Redesigning a nanobody against a helix-turn-helix protein

The target is a helix-turn-helix domain-containing protein from Micrococcales.

Target sequence: MPTHPLTPREVAEQLGQDEQTVRRLARRGELRGFKAGTGGITSPWRFRQAAVDEFIRKREAAVRRGRVA

Starting nanobody, numbered sequentially along the chain: QVQLVESGGGLVQPGGSLRLSCAASGSSFSRMYKGWYRQAPGKQRELVAHIFGGRPPKYADSVKGRFTISRDNAKNTVYLQMNSLKPEDTAVYYCNEVTFPDGGGAGYDGGLEFSWGQGTQVTVSS

A model of the two together, with the target as the first chain:
Amino acid sequence: MPTHPLTPREVAEQLGQDEQTVRRLARRGELRGFKAGTGGITSPWRFRQAAVDEFIRKREAAVRRGRVA
Amino acid sequence: QVQLVESGGGLVQPGGSLRLSCAASGSSFSRMYKGWYRQAPGKQRELVAHIFGGRPPKYADSVKGRFTISRDNAKNTVYLQMNSLKPEDTAVYYCNEVTFPDGGGAGYDGGLEFSWGQGTQVTVSS
């Protein structure tokens, strides 16, 4: 498994979404990420694989709760 | 509103194969989750297979090794290849898409939008 932080592009590929959606999810706190460098507003987003895995697990669980019947 | 249309069902002998298709049309916000479910008479609807984005597919234990979910993004279509069919696979098969709305706090357990097709019958009988 990669140990370096993922870029928005790499996360977008895993989610089947575009980079802007990934950045929006990060800004809203739905996908846990961090800012590279000094962490300013214009700094690029980065993500750990564990955070992406947790995001996916939560959404899969929500689908199961909504559609078991 | 996303509209889903399943096709490819029918009557097949045990050991046979069928390929189901699910064509999506209309507008959607997100297409992170695509799934196939089935429901036999008198039973609850159960998940057969799903794809979350670009991640490897997941399958119910009862179909692992026999069924394969895939998609063609250019055609906006999801497939279920069903091999080595058994009478226990007899059911109405439904495709599903879940949209996780990208606004207004929807990602905190609210606002899931489920789209379902009308279903396609699969009957496995000798």
């Amino acid at each position: 498994m990669p140990t370096h932080p993922l870029t928005p592009r790499e996360v977008a590929e895993q989610l089947g979404q575009d980079e802007q959606t990934v950045r929006r999810l990060a800004r809203r706190g739905e996908l846990r990420g961090f800012k590279a460098g000094t962490g300013g507003i214009t700094s690029p987003w980065r993500f750990r694989q564990a955070a992406v895995d947790e995001f996916i697990r939560k959404r899969e669980a929500a689908v199961r709760r909504g559609r078991v019947a | 509103q996303v509209q889903l249309v399943e096709s490819g069902g029918g009557l097949v002998q045990p050991g046979g194969s069928l390929r189901l298709s699910c064509a999506a049309s209309g507008s959607s916000f997100s297409r992170m989750y695509k799934g196939w479910y089935r429901q036999a008479p008198g039973k609850q609807r159960e998940l057969v297979a799903h794809i979350f984005g670009g991640r490897p597919p997941k399958y119910a234990d009862s179909v692992k090794g026999r069924f394969t979910i895939s998609r063609d993004n250019a055609k906006n279509t999801v497939y279920l290849q069903m091999n080595s069919l058994k009478p226990e696979d007899t059911a109405v098969y439904y495709c599903n898409e879940v949209t996780f709305p990208d606004g207004g706090g929807a990602g905190y357990d609210g606002g899931l939008e489920f789209s379902w097709g009308q279903g396609t019958q699969v009957t496995v009988s000798s």

All structures and outcomes here are computed predictions, plausible but untested by experiment.

What does V98T/Y108A do to the binder's CDR3, where Val98 rests on target Val63 and Tyr108 on target Glu30? Predicted affinity rises, and both changes are kept. Thr98 only grazes Val63 and Ala108 has no lasting contact, but the pose shifts. Binder Asp109 gains a salt bridge to target Arg67 and binder Leu112 a backbone hydrogen bond to target Ala62, which may outweigh the lost packing.

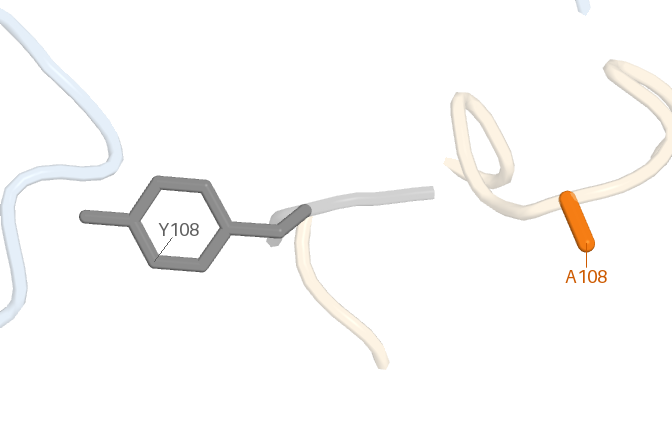
Y108A, with the old binder overlaid on the new pose and no target residue near enough to draw; close-ups show old side chains in gray, new ones in orange and target residues in blue. Only one of the repeated predictions is pictured each time, with dashes for its possible hydrogen bonds; only those that persist from model to model count as bonds in the text.

How does M32P/P56K/G111N fare? Binder Met32 packs against target Gln17 and Phe55, Pro56 has no steady partner, and Gly111 skims target Ala62, Arg65 and Arg67. Predicted affinity falls sharply. The model finds no reliable pose, leaving no contacts to explain why.

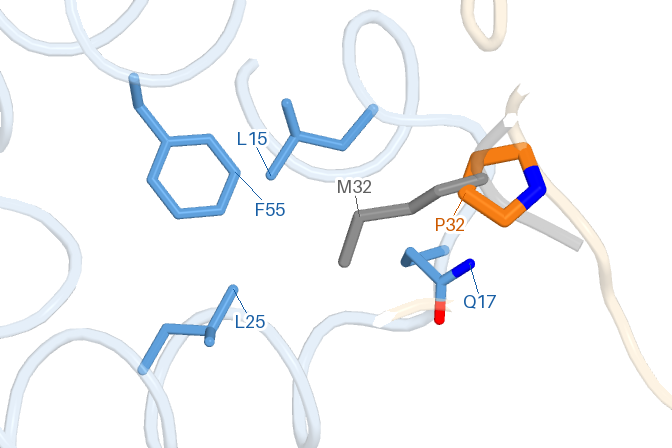
M32P with target Leu15, Gln17, Leu25 and Phe55.

What about M32P in different company, as M32P/Y33F/T98V? Binder Met32 still lies on target Gln17 and Phe55, while Tyr33 packs against target Val63 and Thr98 brushes it. This is a better predicted binder and becomes the best design so far. Pro32 only skims target Leu15 through Gln17, but Phe33 and the restored Val98 both pack on Val63. The pose shifts, and binder Gly54 gains a backbone hydrogen bond to target Glu13. Shedding hydroxyl groups near a hydrophobic valine plausibly helps, though no change is isolated.

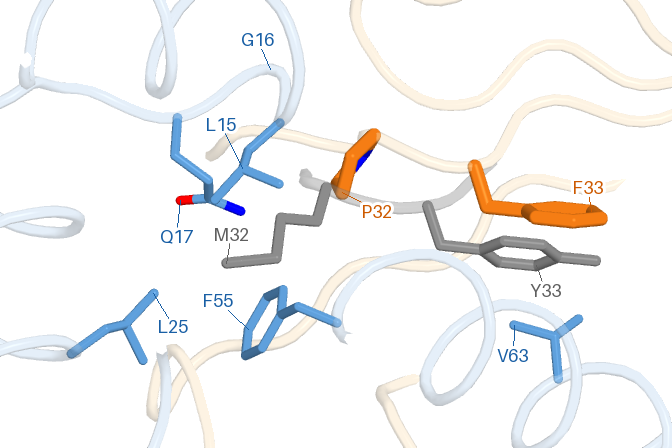
M32P and Y33F with target Leu15, Gly16, Gln17, Phe55 and Val63.

Where does G53S/R55P/G104S lead? Binder Gly53 skims target Glu13 through Gly16, and Gly104 grazes target Glu30 and Arg59. Binder Arg55 hydrogen-bonds to target Gln14, packs on it and Ile56, and forms a salt bridge with Asp53. The set is predicted to be strongly deleterious, and no dependable pose emerges. Proline cannot supply arginine's polar contacts, which is one possible cause.

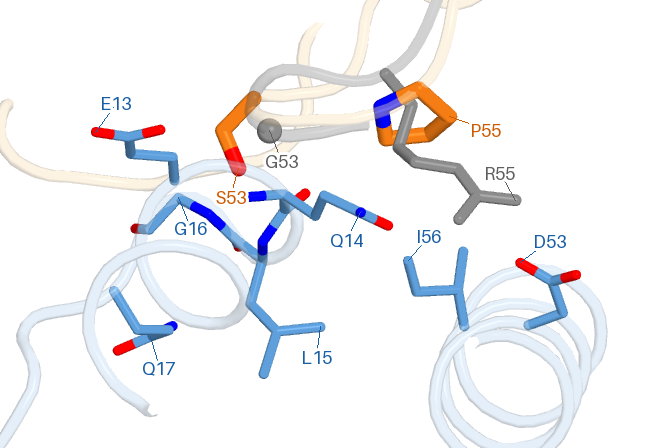
R55P and G53S overlaid on the earlier pose, with target Glu13 through Gln17, Asp53 and Ile56.

What happens with P32F/G104S/E113Y? Binder Pro32 lightly touches target Leu15 through Gln17, Gly104 grazes target Glu30 and Arg59, and Glu113 has no steady partner. Predicted affinity falls steeply. Phe32 packs on Leu15 and Gln17, while Ser104 and Tyr113 hold nothing. Binder Phe52 loses Leu15 and binder Gly54 loses its bond to target Glu13, so the new ring may be nudging CDR2 out of place.

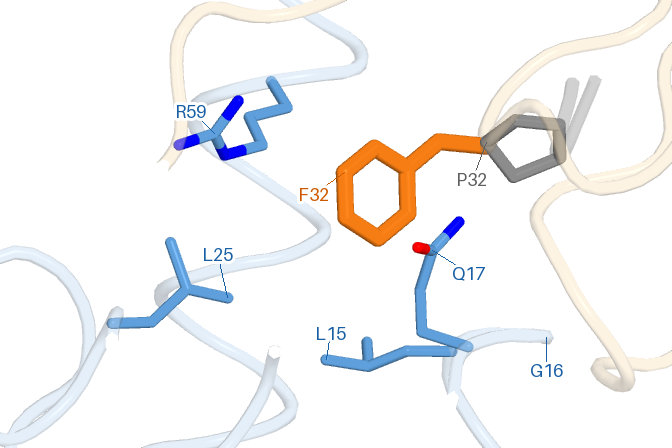
P32F with target Leu15, Gly16, Gln17, Leu25 and Arg59.

What is the effect of G53R/K58I, given that binder Gly53 skims target Glu13 through Gly16 and Lys58 forms a salt bridge with target Glu60? The result is a much poorer predicted binder with no trustworthy pose. Arginine may be too bulky for this close approach, and isoleucine has no charge to offer Glu60.

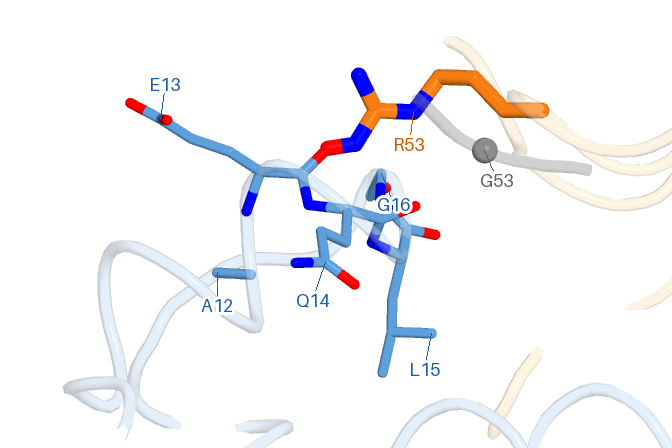
G53R with target Ala12 through Gly16.

How does the target take G54S/R55I/G103S? The backbone of binder Gly54 hydrogen-bonds to target Glu13 and Gln14, Arg55 holds target Gln14, Asp53 and Ile56, and Gly103 brushes target Thr21, Leu25, Glu30 and Arg59. The changes are predicted to diminish binding greatly, and the model settles on no pose. Isoleucine cannot pair with Asp53, and serine may disfavor backbone shapes that glycine allows.

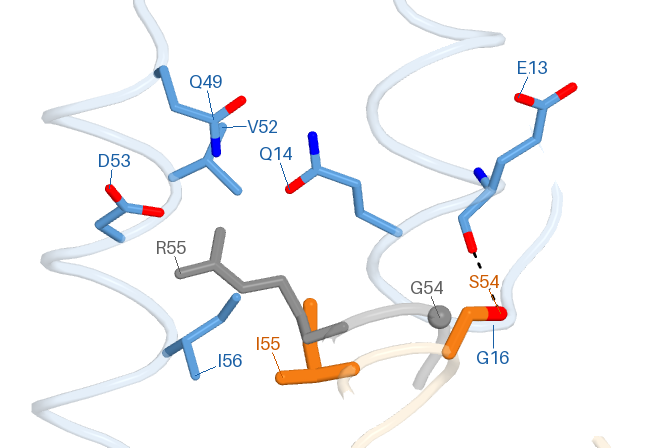
R55I and G54S with target Glu13, Gln14, Asp53 and Ile56.

And G54R/R55S/D102Y? Binder Gly54 and Arg55 make those same contacts, while the backbone of Asp102 hydrogen-bonds to target Arg28. Predicted affinity falls a long way. Arg54 keeps the backbone bond to target Gln14 but merely packs on Glu13, Ser55 just grazes target Ile56, and Tyr102 lies against target Thr21 and Arg24. The new packing apparently cannot replace the lost hydrogen bonds and the salt bridge to target Asp53.

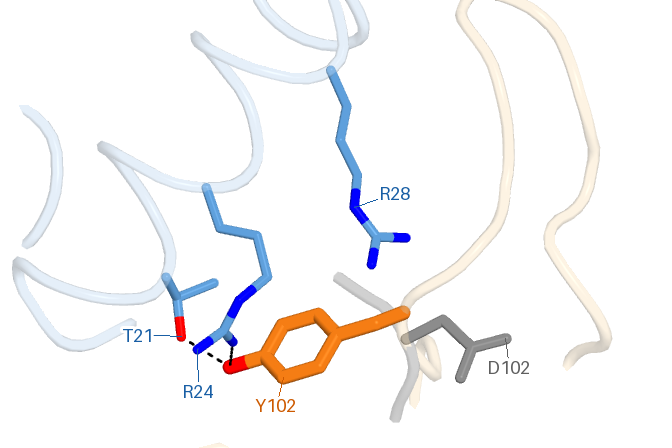
D102Y with target Thr21, Arg24 and Arg28.

What comes of S30T/F33L/G105K? Binder Ser30 hydrogen-bonds to the backbone of target Gly16, Phe33 packs on target Val63, and the backbone of Gly105 bonds to target Glu30. The combination is predicted to be highly deleterious. Without a credible pose, the loss cannot be traced to any one change.

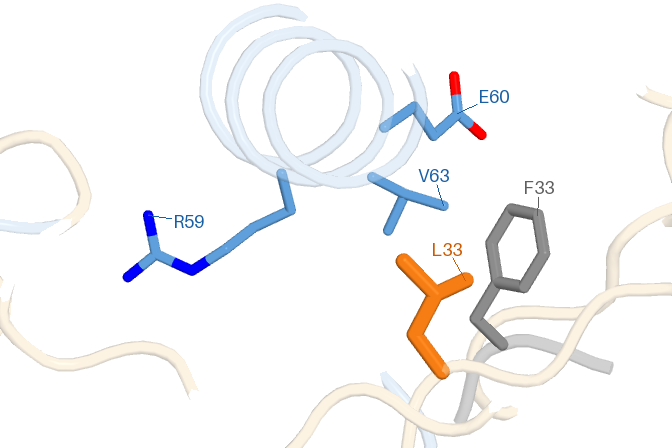
F33L with target Arg59, Glu60 and Val63.

Does F29I/P56K/G111N matter, when binder Phe29, Pro56 and Gly111 have no steady contact with the target? It is predicted to boost binding, and all three changes join the best design so far. The new residues make no lasting contact either, so the interface does not explain the gain. M32P, P56K and G111N, which did poorly as a set earlier, now coexist, suggesting that the surrounding sequence matters.

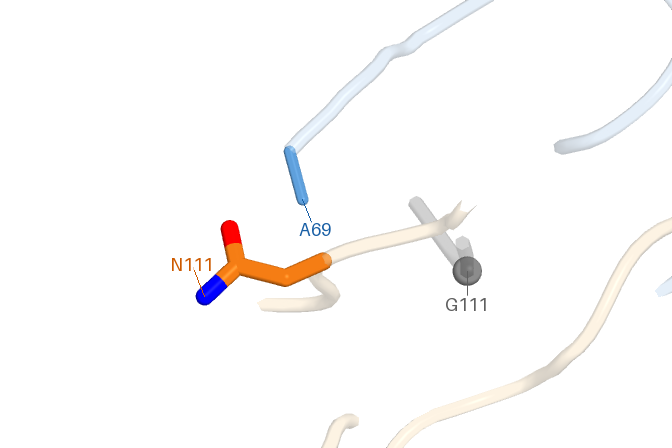
G111N, with the old binder overlaid on the new pose, near target Ala69.

How about F33W/R55E/L112I? Binder Phe33 packs on target Val63, Arg55 engages target Gln14, Asp53 and Ile56, and Leu112 covers target Ala62 and Val63. This is a far poorer predicted binder. Trp33 reaches target Glu60 as well as Val63, but Ile112 keeps only Ala62 and Glu55 only Ile56. Putting a negative charge where arginine paired with Asp53 is a likely contributor.

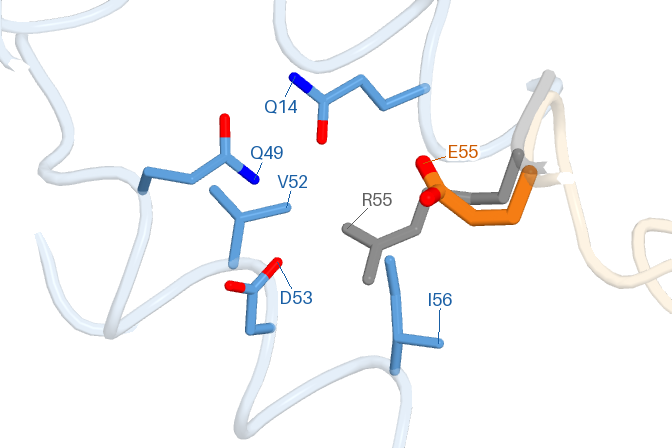
R55E with target Gln14, Gln49, Val52, Asp53 and Ile56.

What follows from F33Y/D102G? Binder Phe33 sits on target Val63, and Asp102 now packs against target Arg24 and forms a salt bridge with it. Predicted affinity falls. Tyr33 still packs on Val63, while Gly102 offers only a backbone hydrogen bond to target Arg28. The missing charge pair may be responsible, though the added hydroxyl could share the cost.

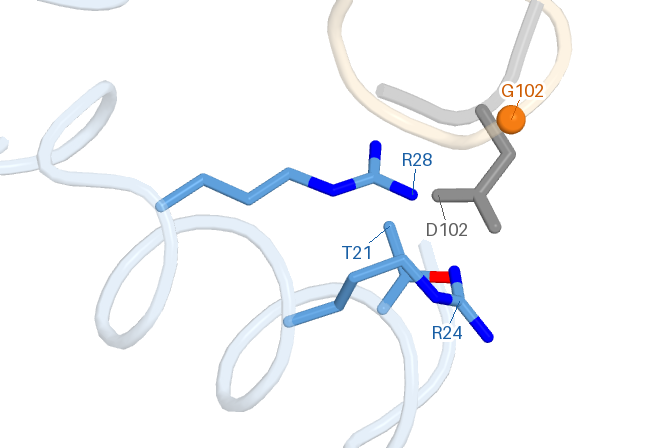
D102G with target Thr21, Arg24 and Arg28.

What if the pairing is V98L/D102G, with binder Val98 starting on target Val63 and Asp102 on target Arg24? This is predicted to diminish binding severely. Leu98 still touches Val63, but Gly102 has no steady contact. Binder Phe114 loses Val63 and binder Gly105 loses its bond to target Glu30. Since the drop exceeds that of the previous trial, the larger leucine may be unsettling CDR3.

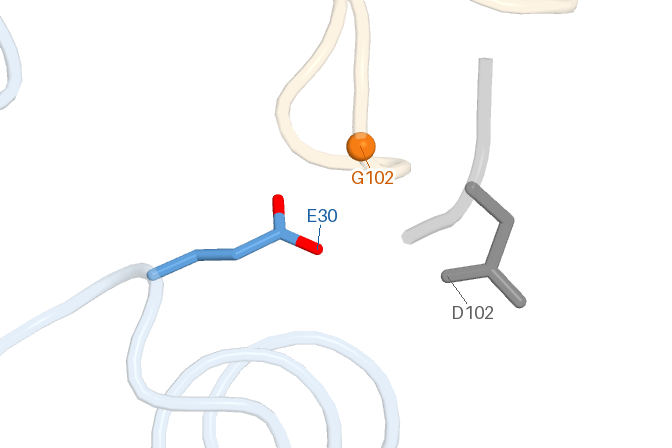
D102G, with the old binder overlaid on the new pose, near target Glu30.

How does F33Y/G53A/G54L play out? Binder Phe33 rests on target Val63, Gly53 skims target Glu13 through Gly16, and Gly54 bonds to the backbone of Glu13 and Gln14. Predicted affinity falls markedly. Tyr33 keeps Val63, Ala53 packs on target Leu15 and Leu54 on Glu13, but the backbone bonds vanish and binder Arg55 lets go of Gln14. Side chains here probably keep the two backbones from meeting.

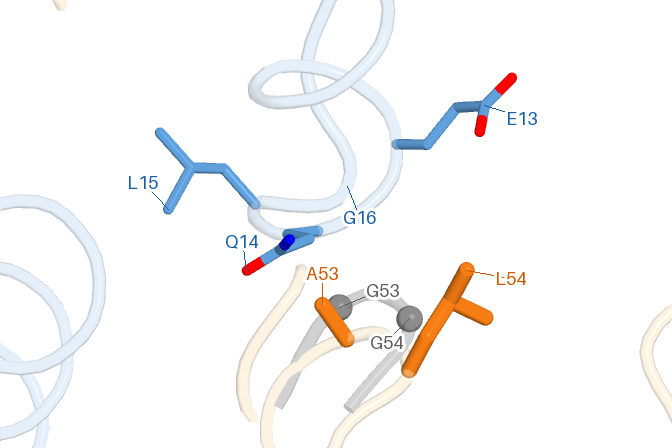
G53A and G54L with target Glu13, Gln14, Leu15 and Gly16.

What does P32A/R55V/F114L bring? Binder Pro32 brushes target Leu15 through Gln17, Arg55 holds target Gln14, Asp53 and Ile56, and Phe114 packs on target Val63 and Gly66. The variant is a much poorer predicted binder, and its pose is unresolved. Losing arginine's polar contacts and an aromatic ring could each contribute.

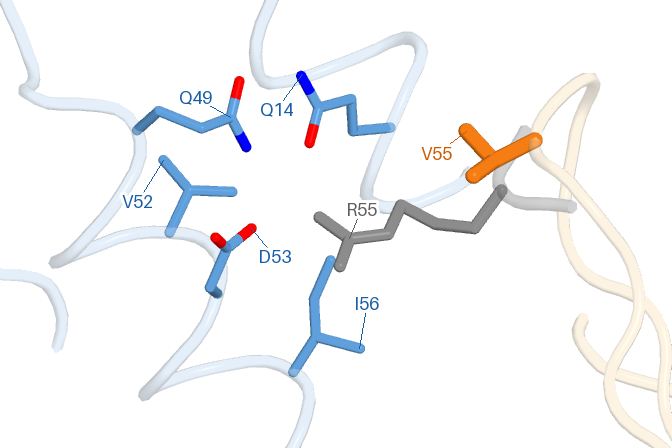
R55V overlaid on the earlier pose, with target Gln14, Asp53 and Ile56.

How do leucines compare in F100L/F114L, where binder Phe100 covers target Arg59 and Val63, and Phe114 covers Val63 and Gly66? The pair is predicted to be very deleterious, with no convincing pose. Leucine is still hydrophobic, so the size and flat face of at least one ring probably matter.

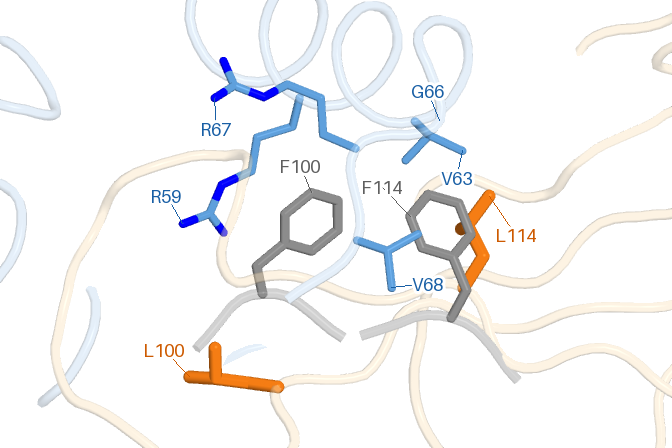
F100L and F114L overlaid on the earlier pose, with target Arg59, Val63, Gly66 and Arg67.

What does F33Q/F52Y do, with binder Phe33 on target Val63 and Phe52 on target Leu15, Ile56 and Arg59? Predicted affinity falls heavily. Both positions keep their packing partners and Tyr52 adds a hydrogen bond to Arg59, while binder Asp102 stops packing on target Arg24. The contacts explain little, though more polar groups may suit these hydrophobic surfaces poorly.

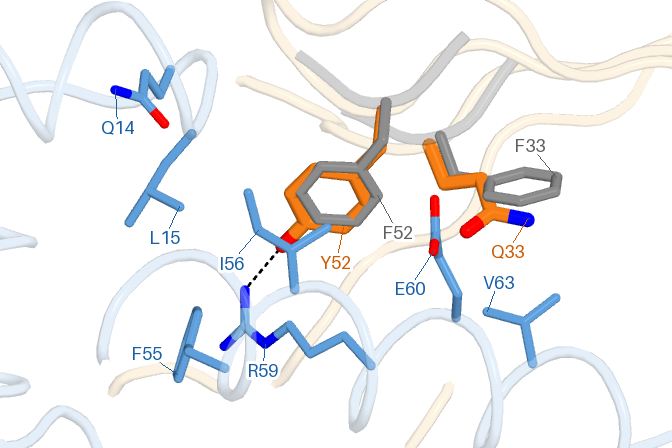
F52Y and F33Q with target Leu15, Ile56, Arg59, Glu60 and Val63.

The best design overall comes from the tenth trial and carries F29I/M32P/Y33F/P56K/Y108A/G111N, with Val98 back as it began. It is a far better predicted binder than the starting nanobody, and its interface is modelled with confidence.

Final sequence: QVQLVESGGGLVQPGGSLRLSCAASGSSISRPFKGWYRQAPGKQRELVAHIFGGRKPKYADSVKGRFTISRDNAKNTVYLQMNSLKPEDTAVYYCNEVTFPDGGGAGADGNLEFSWGQGTQVTVSS

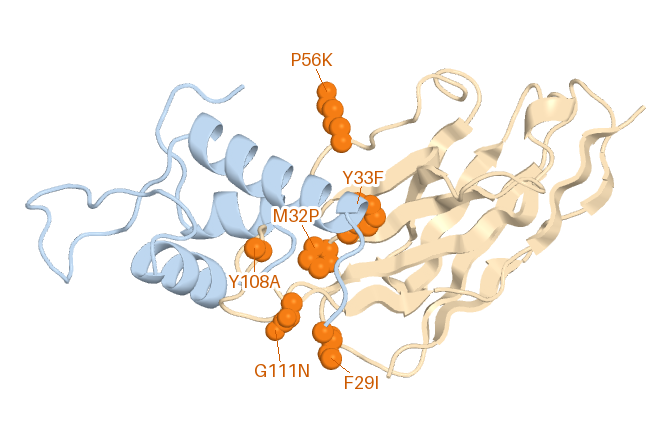
The final complex, with the target in pale blue, the binder in pale orange and side chains that differ from the start as orange spheres.

The predictions favor a hydrophobic cluster around target Val63, built from binder Phe33, Val98, Phe100, Leu112 and Phe114, with binder Phe52 covering target Leu15, Ile56 and Arg59. They also favor matched charges: binder Arg55 with target Asp53, binder Lys58 with target Glu60, and binder Asp102 with target Arg24. Glycines at binder positions 53 and 54 appear to let CDR2 meet the backbone of target Glu13 and Gln14. Binder Ser30, His50 and Gly105 add hydrogen bonds to target Gly16, Glu60 and Glu30, respectively.

Changes always came in groups, so lessons about single positions are inferences. Still, the predictions argue against replacing Arg55 or Asp102, adding side chains at 53 or 54, putting a bulky ring at 32, shrinking the CDR3 phenylalanines or making the hydrophobic contacts more polar.